The target was the antibiotic biosynthesis monooxygenase of Epibacterium ulvae.

Target sequence: MVKEAAIISLFPVEEFFGELLTLIESMLDKTRTFEGCEQACLMRSDDPAEVVIFTLWSSAEAYQTYVDWRIESGGLLTVQGMIEQDIKIKSYQVVA

Starting nanobody (VHH), numbered sequentially rather than by an antibody scheme: EVQLVESGGGLVQAGGSLRLSCVASGIDISNDALAWYRQPPGNERDWVATIFNDKTRYADSVKGRFTVSRDNAKNTLYLQMNSLEPEDTATYYCWDAFARIWGQGTLVTVSS

The two are predicted to dock like this:
Amino acid sequence: MVKEAAIISLFPVEEFFGELLTLIESMLDKTRTFEGCEQACLMRSDDPAEVVIFTLWSSAEAYQTYVDWRIESGGLLTVQGMIEQDIKIKSYQVVA
Amino acid sequence: EVQLVESGGGLVQAGGSLRLSCVASGIDISNDALAWYRQPPGNERDWVATIFNDKTRYADSVKGRFTVSRDNAKNTLYLQMNSLEPEDTATYYCWDAFARIWGQGTLVTVSS
């Protein structure tokens, strides 16, 4: 079974960097217990400021089911006021 | 049961002011990330303003005209809208990011 990885990059405004981390962390509890989620890591870089979410899924189907559920529950709309660039989202098939 | 209820919308002439309220019940919003969004007729919801830890940020289109604030004792989020323009016509929604809930919206109509 081919696993799927997803990377979400967020570019916080400086004033809201800590607040964005707090909010994303509160969302990851559900993500980590979602069917097919094998890992979820919240990562940061301070120069330049960036917040990255890495998730690993048992299959592309598991990831897509999670994405559909997240969109129905508001998605990432709430981060819009805390970021200064559009959210970057990309998924990958795991080869090795 | 967690609920957000917006009020204060109505018809106002350009240049006028309105104050919107969003009353929360079933949840304490004191430490939440809260936002106002608006949906113009026939369009998608657009972000308007955010308040979290008493820090505020505004969309460029409303900066200097709108002020978001929170009264923790009344468990209420406010949006003070000044110098209203016809482009501000929309249904305004409050959003709680931690509870992940919307209010039902309040309609603001700004006539020219």
């Amino acid at each position: 079974m081919v696993k799927e990885a997803a990377i979400i990059s967020l570019f916080p405004v400086e004033e809201f960097f800590g607040e964005l981390l707090t909010l994303i962390e509160s969302m990851l509890d559900k993500t980590r217990t979602f069917e097919g989620c094998e890992q979820a890591c919240l990562m940061r870089s301070d120069d330049p400021a960036e917040v990255v979410i890495f998730t690993l899924w048992s299959s592309a189907e598991a990831y897509q089911t999670y994405v559909d559920w997240r969109i129905e529950s508001g998605g990432l709309l709430t981060v819009q006021g805390m970021i200064e660039q559009d959210i970057k989202i990309k998924s990958y098939q795991v080869v090795a | 049961e967690v609920q957000l209820v917006e009020s204060g919308g109505g018809l106002v002439q350009a240049g006028g002011s309105l104050r919107l309220s969003c009353v929360a019940s079933g949840i304490d919003i004191s430490n939440d990330a809260l936002a106002w969004y608006r949906q113009p007729p026939g369009n998608e919801r657009d972000w308007v303003a955010t308040i979290f830890n008493d820090k505020t940020r505004y969309a460029d289109s409303v900066k200097g005209r709108f002020t978001v604030s929170r009264d923790n004792a009344k468990n209420t989020l406010y949006l003070q809208m000044n110098s209203l323009e016809p482009e501000d016509t929309a249904t305004y929604y409050c959003w709680d990011a931690f509870a992940r809930i919307w209010g039902q919206g309040t309609l603001v109509t700004v006539s020219s």

All structures and binding effects described here were predicted by computation, and none was measured.

The first mutant of the starting template combined Thr56Ile and Arg57Ile in CDR2 with Phe98Gln in CDR3. Thr56 had grazed target Phe16, Arg57 had rested on target Val13 and hydrogen-bonded to the backbone of Gly81 and Ile83, and Phe98 had covered target Leu23 and Ser26. Predicted affinity fell sharply, and no reliable binding mode emerged. Removing both a hydrogen-bond donor and an aromatic contact probably cost too much.

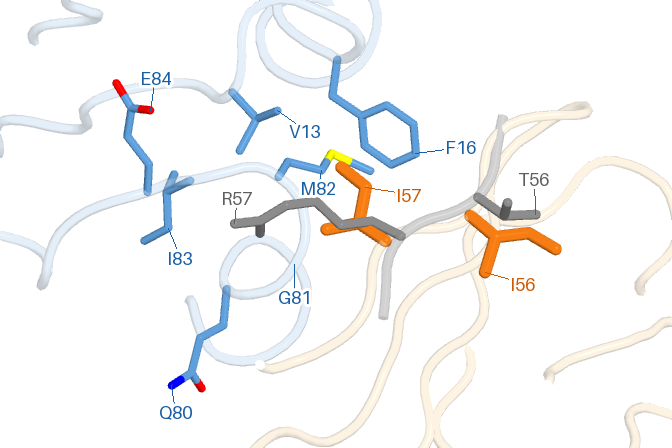
Arg57Ile and Thr56Ile near target Val13, Phe16, Gly81 and Ile83, with old side chains in gray, new ones in orange and target residues in blue. Only one of the repeated predictions is pictured each time, with dashes for its possible hydrogen bonds; some don't hold up in repeat predictions, and the text doesn't count them.

Phe98Leu was paired with Arg100Ser, also in CDR3. Arg100 had hydrogen-bonded to the backbone of target Ser73 but lay near the like charge of target Arg70. Predicted affinity was lower. Both new side chains only skimmed their predecessors' partners, and binder Asn53 lost its packing against target Glu19. Any relief of repulsion apparently did not offset the looser fit.

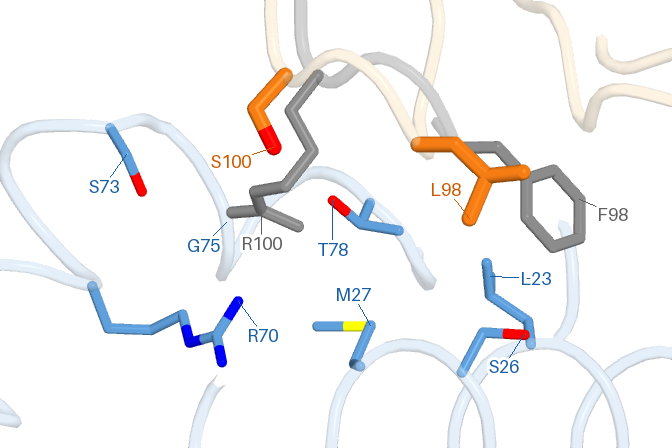
Arg100Ser and Phe98Leu with target Leu23, Ser26, Arg70 and Ser73.

The next mutant carried Phe52Ser, Arg57Gly and Phe98Thr. Like the other two residues, Phe52 in CDR2 had been at the interface, lying against target Phe16, Glu19 and Met82. The combination was computed to be highly unfavorable and could not be placed with confidence. Shrinking three large side chains presumably left too little complementary surface.

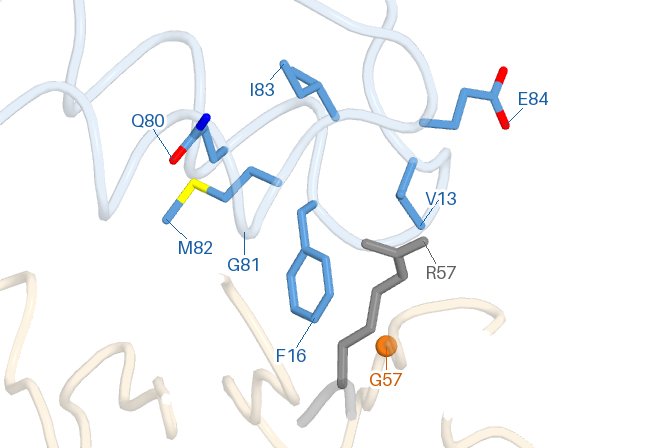
Arg57Gly with target Val13, Gly81 and Ile83.

Ala97Pro and Phe98Pro altered the CDR3 segment where Ala97 had contacted target Leu23 and Thr78, alongside Phe98. This mutant greatly underperformed in silico, with no dependable model of the complex. Consecutive prolines may have distorted the loop, besides removing the aromatic ring.

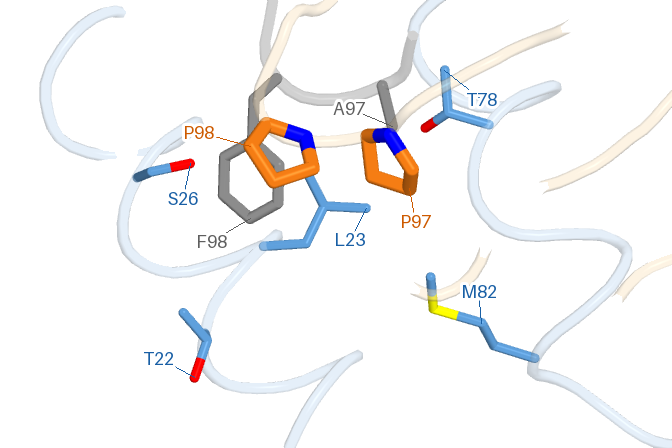
Ala97Pro and Phe98Pro with target Leu23, Ser26 and Thr78.

Phe52Tyr alone added a hydroxyl to the ring that met target Phe16, Glu19 and Met82. Predicted affinity was essentially unchanged, and the template was kept. Tyr52 retained Glu19 and Met82, though not Phe16, suggesting that either ring suited this partly polar site.

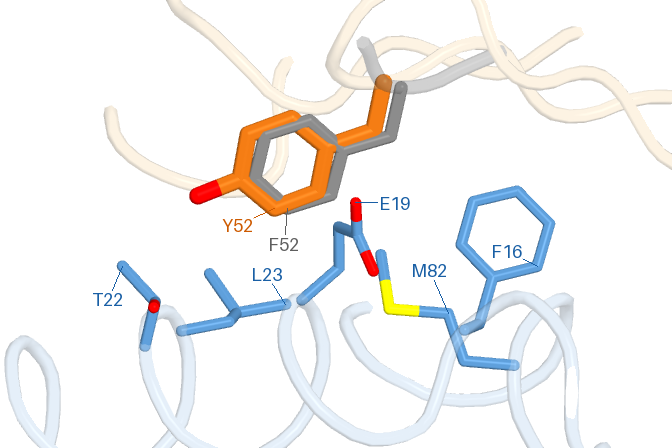
Phe52Tyr with target Phe16, Glu19 and Met82.

Lys55Tyr and Thr56Pro were introduced together in CDR2. Lys55 had formed a salt bridge with target Glu19, hydrogen-bonded to the Glu15 backbone and lain against Phe16, which Thr56 only brushed. The pair was expected to reduce affinity severely, and the binding mode became uncertain. Loss of the positive charge beside an acidic residue, backbone strain from proline, or both could have been responsible.

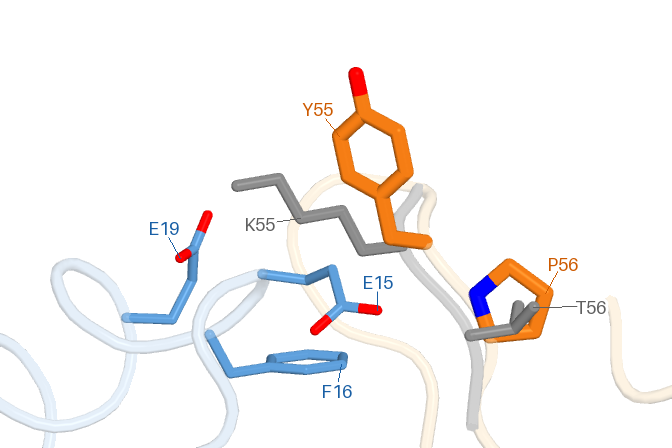
Lys55Tyr and Thr56Pro laid onto the template's pose, with target Glu15, Phe16 and Glu19.

Phe98Leu was then examined alone, replacing the ring that lay over target Leu23 and Ser26. Predicted affinity fell. Leu98 only grazed target Thr22, and contacts shifted elsewhere: binder Tyr37, Arg45 and Lys55 gained interactions with target Thr78, Leu77 and Glu15, respectively, while binder Phe52 left Met82 and Asn53 left Glu19. Hydrophobicity alone seemed insufficient here, and the broad ring may have helped to position the nanobody.

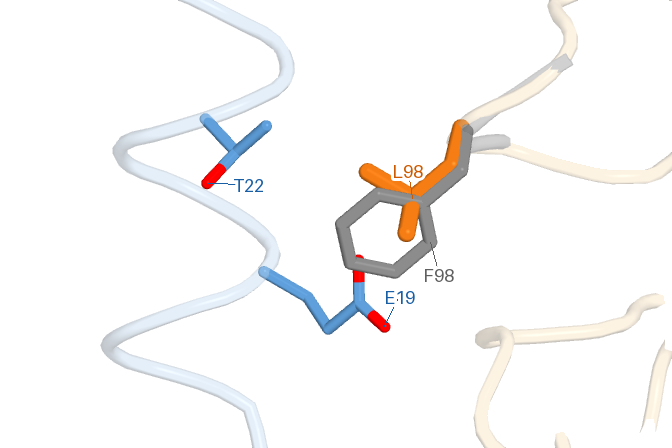
Phe98Leu with target Glu19 and Thr22, the old binder laid onto the new pose.

Phe52Tyr was combined with Phe98Ser, changing the rings that faced target Met82 and Leu23, respectively. Predicted affinity was much lower. Ser98 made no stable contact, Tyr52 met target Phe16 and Glu19 without Met82, and binder Asn53 disengaged from Glu19, although Tyr37 gained a hydrogen bond to the target Thr78 backbone. Since Phe52Tyr alone had been neutral, serine was the likelier cause.

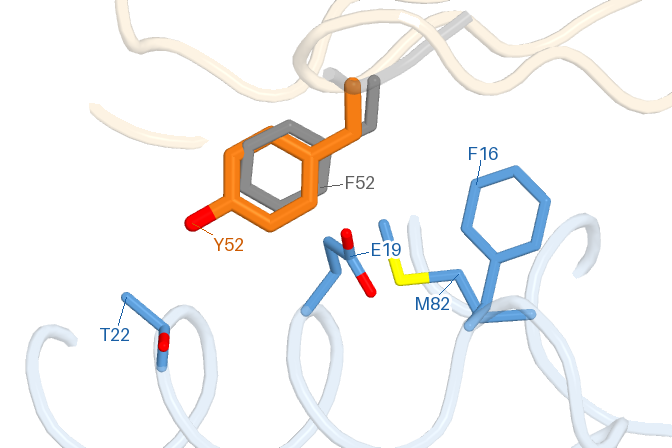
Phe52Tyr with target Phe16, Glu19, Thr22 and Met82.

Thr50Trp and Phe52Ile in CDR2 were joined by Trp95Phe in CDR3. Thr50 had lightly touched target Gly81 and Met82, next to the Phe52 site, and Trp95 had skimmed target Ser73, Gly74 and Thr78. The mutant was computed to be strongly unfavorable. Trp50 reached target Phe16, Gly81, Met82 and the Gln80 backbone, and Phe95 settled against Thr78. However, Ile52 missed Met82, Asn53 lost target Glu19 and Lys55 no longer packed against it. The bulky indole may have displaced CDR2, making the added contacts a poor trade.

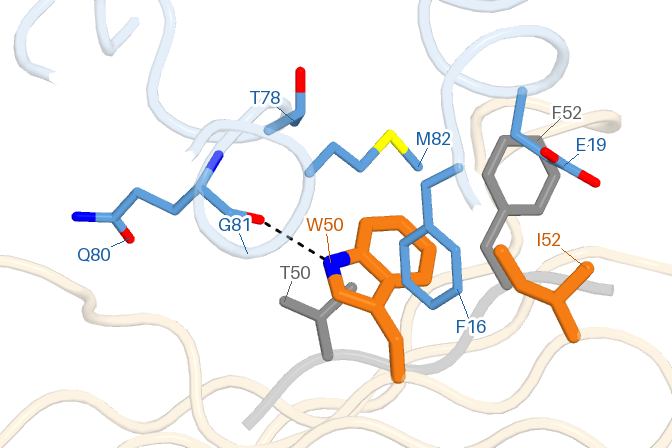
Thr50Trp and Phe52Ile with target Phe16, Glu19, Gln80, Gly81 and Met82.

Another mutant combined Thr50Val, Phe52Tyr and Arg100Glu. Thr50 had been marginal at target Gly81 and Met82, Phe52 had contacted Phe16, Glu19 and Met82, and Arg100 had bonded to the Ser73 backbone close to Arg70. Predicted affinity rose, and this mutant became the template. Glu100 formed a salt bridge with target Arg70, Val50 rested on Gly81, and Tyr52 kept Glu19 and Met82. Binder Phe98 also reached target Thr22, while Ala97 left Thr78 and Asn53 packed less against Glu19. Turning repulsion into attraction was a plausible explanation, but the charge reversal was not separated from Thr50Val.

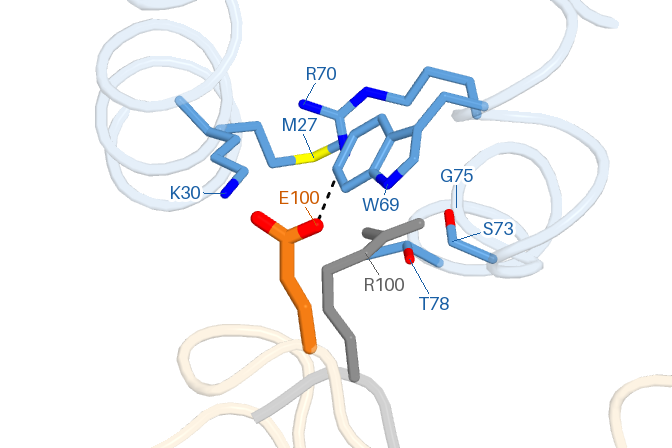
Arg100Glu with target Lys30, Arg70 and Ser73.

On this template, Tyr52Phe was paired with Ala97Pro. Tyr52 had contacted target Glu19 and Met82, and Ala97 had touched Leu23. The mutant underperformed in silico. Phe52 kept the same partners and Pro97 added target Thr78, so the contacts did not explain the decline. Given the earlier equivalence of the two rings, a backbone constraint from proline was the more likely reason.

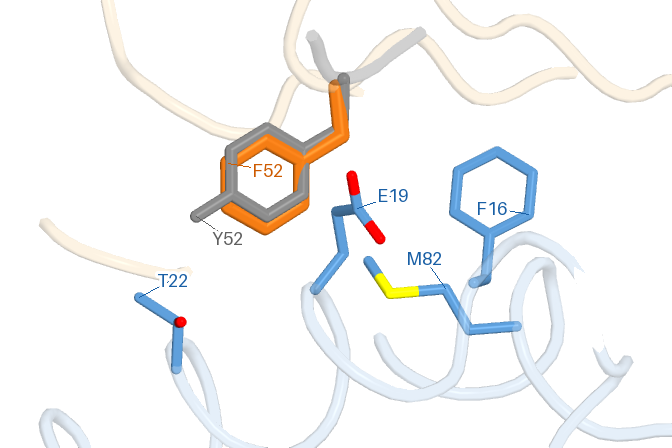
Tyr52Phe with target Phe16, Glu19, Thr22 and Met82.

Ala33Asn enlarged a CDR1 residue that had just reached target Met82. Predicted affinity dropped steeply. Asn33 pressed against Met82 and binder Arg57 gained packing with target Gly81, so lost contacts were not the explanation. Burying a polar amide against methionine may have been costly.

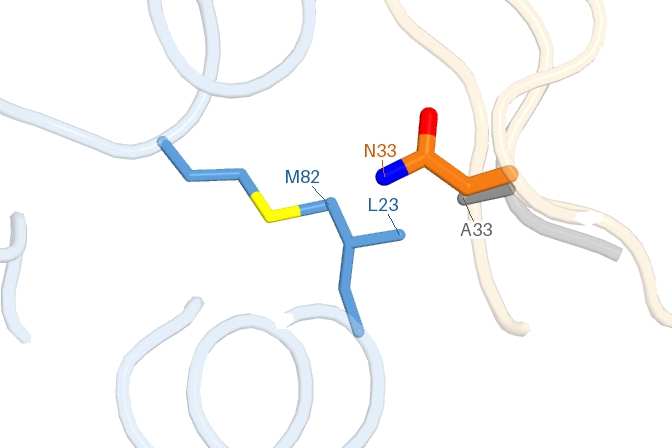
Ala33Asn with target Leu23 and Met82.

Ala33Asn was also tested with Phe98Trp, enlarging both the residue beside target Met82 and the ring spanning target Thr22, Leu23 and Ser26. Predicted affinity was far lower than the template's, and no trustworthy complex was obtained. Because Ala33Asn was damaging by itself, the effect of tryptophan remained unresolved.

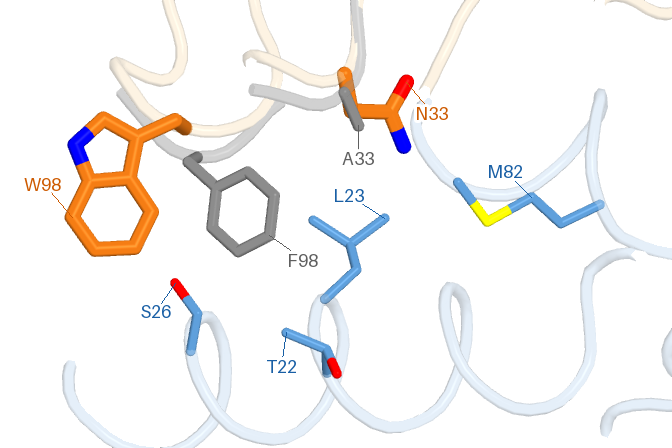
Phe98Trp and Ala33Asn with target Thr22, Leu23, Ser26 and Met82.

Ala33Leu placed a nonpolar side chain at the same light contact with target Met82. It was expected to reduce affinity, though less than asparagine had. Leu33 engaged Met82, but binder Tyr52 lost that residue and Asn53 lost its hydrogen bond to target Glu19. Together, the substitutions at position 33 suggested limited room, with an additional penalty for polarity.

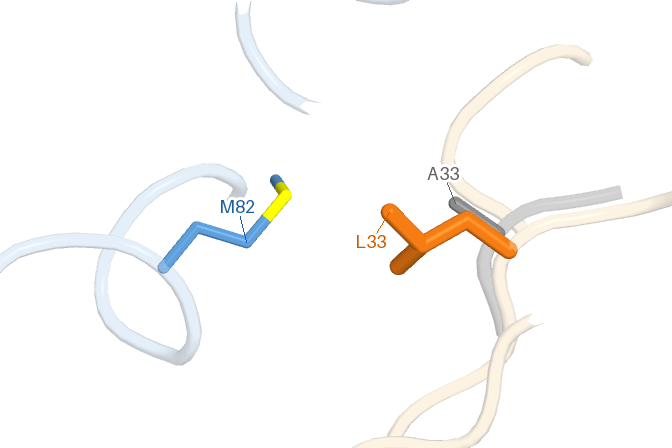
Ala33Leu with target Met82.

Asp32Glu in CDR1 accompanied Trp95Tyr in CDR3. Asp32 had made no persistent target contact, whereas Trp95, in this template, lay against target Thr78 and hydrogen-bonded to it. Predicted affinity was higher, and both substitutions were carried forward. Tyr95 preserved both interactions and Glu32 stayed clear of the target, leaving the gain unexplained by contacts. The smaller ring may have fitted better, but neither change was tested alone.

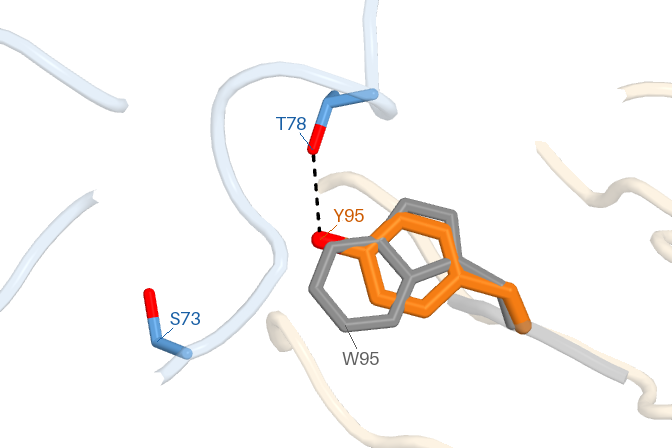
Trp95Tyr with target Ser73 and Thr78.

Val50Thr and Tyr52Arg made CDR2 more polar where Val50 had contacted target Phe16 and Gly81 and Tyr52 had contacted Glu19 and Met82. The pair was computed to be very unfavorable, and its position on the target was poorly defined. Although arginine could in principle pair with Glu19, the neighboring Phe16 and Met82 probably favored nonpolar cover.

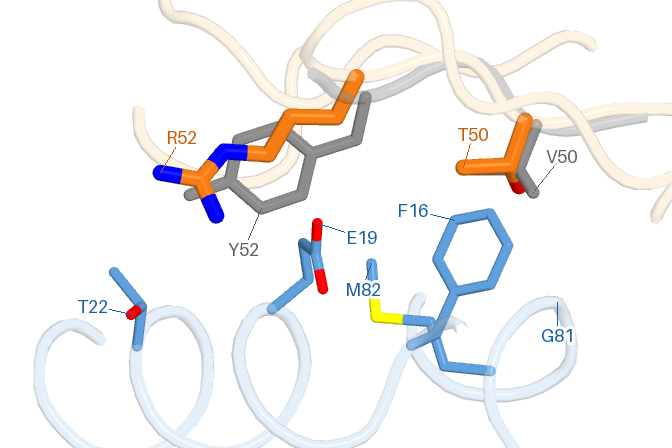
Tyr52Arg and Val50Thr with target Phe16, Glu19, Gly81 and Met82.

Ala97Leu extended the CDR3 side chain that touched target Leu23. This mutant outperformed the template in silico and replaced it. Leu97 kept the same partner, while binder Trp47 lost a backbone hydrogen bond to target Gln80, Tyr95 lost its hydrogen bond to Thr78, and Trp102 left Leu77. Fuller hydrophobic burial of Leu23 may have outweighed these losses, although no new contact accounted for the gain.

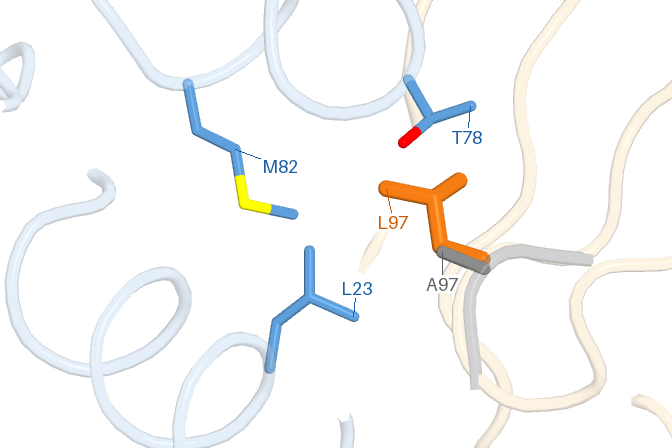
Ala97Leu with target Leu23, Thr78 and Met82.

Asn31Asp and Leu34Met in CDR1 were combined with Ala99Glu in CDR3, all at positions without lasting target contact. Predicted affinity stayed about the same, and the template was retained. Glu99 only approached target Lys30, against which binder Glu100 now also packed, and the CDR1 residues remained out of contact. These positions were probably too peripheral to matter much.

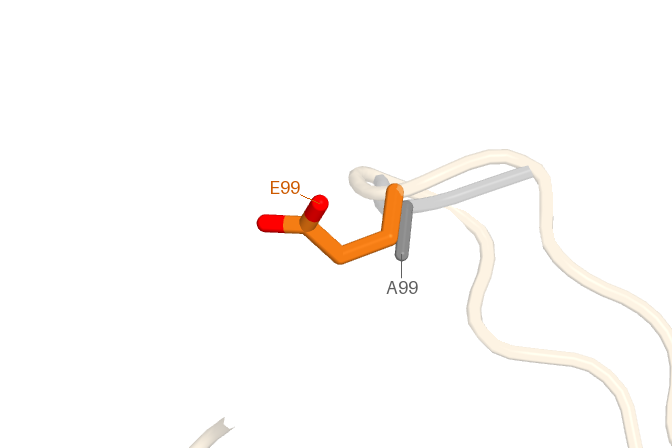
Ala99Glu, with no target residue close enough to be drawn.

The best design overall carried Asp32Glu, Thr50Val, Phe52Tyr, Trp95Tyr, Ala97Leu and Arg100Glu. Its interface was modelled with confidence, and its predicted affinity was far higher than that of the starting nanobody.

Final sequence: EVQLVESGGGLVQAGGSLRLSCVASGIDISNEALAWYRQPPGNERDWVAVIYNDKTRYADSVKGRFTVSRDNAKNTLYLQMNSLEPEDTATYYCYDLFAEIWGQGTLVTVSS

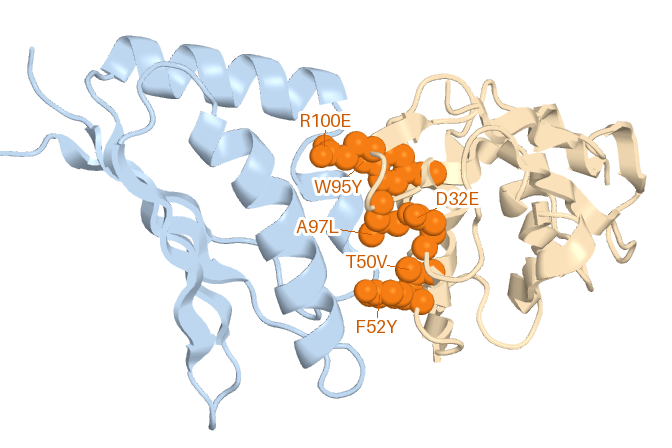
The final complex, with the target in pale blue, the binder in pale orange and side chains differing from the start as orange spheres.

The predictions favored a binder with nonpolar cover over the target's hydrophobic residues and complementary charges nearby. In CDR3, this meant Phe98 across target Thr22, Leu23 and Ser26, leucine at 97 against Leu23, Tyr95 against Thr78, and Glu100 in salt bridges with Lys30 and Arg70. In CDR2, it meant a compact Val50 against target Phe16 and Gly81 and an aromatic ring at 52 over Glu19 and Met82. Asn53 and Lys55 supplied polar partners for target Glu19, and Arg57 bonded to the backbone of Gln80, Gly81 and Ile83. Framework Tyr37, Arg45 and Trp47, which were never varied, covered target Leu77, Gln80 and Gly81.

The predictions argued most directly against enlarging binder Ala33 or shrinking Phe98. On evidence from combined substitutions only, they also disfavored prolines in the contacting loops, tryptophan at 50, a nonaromatic residue at 52, and removal of Lys55 or Arg57. Added contacts were not favored when they came at the expense of the CDR2 interactions around target Glu19 and Met82.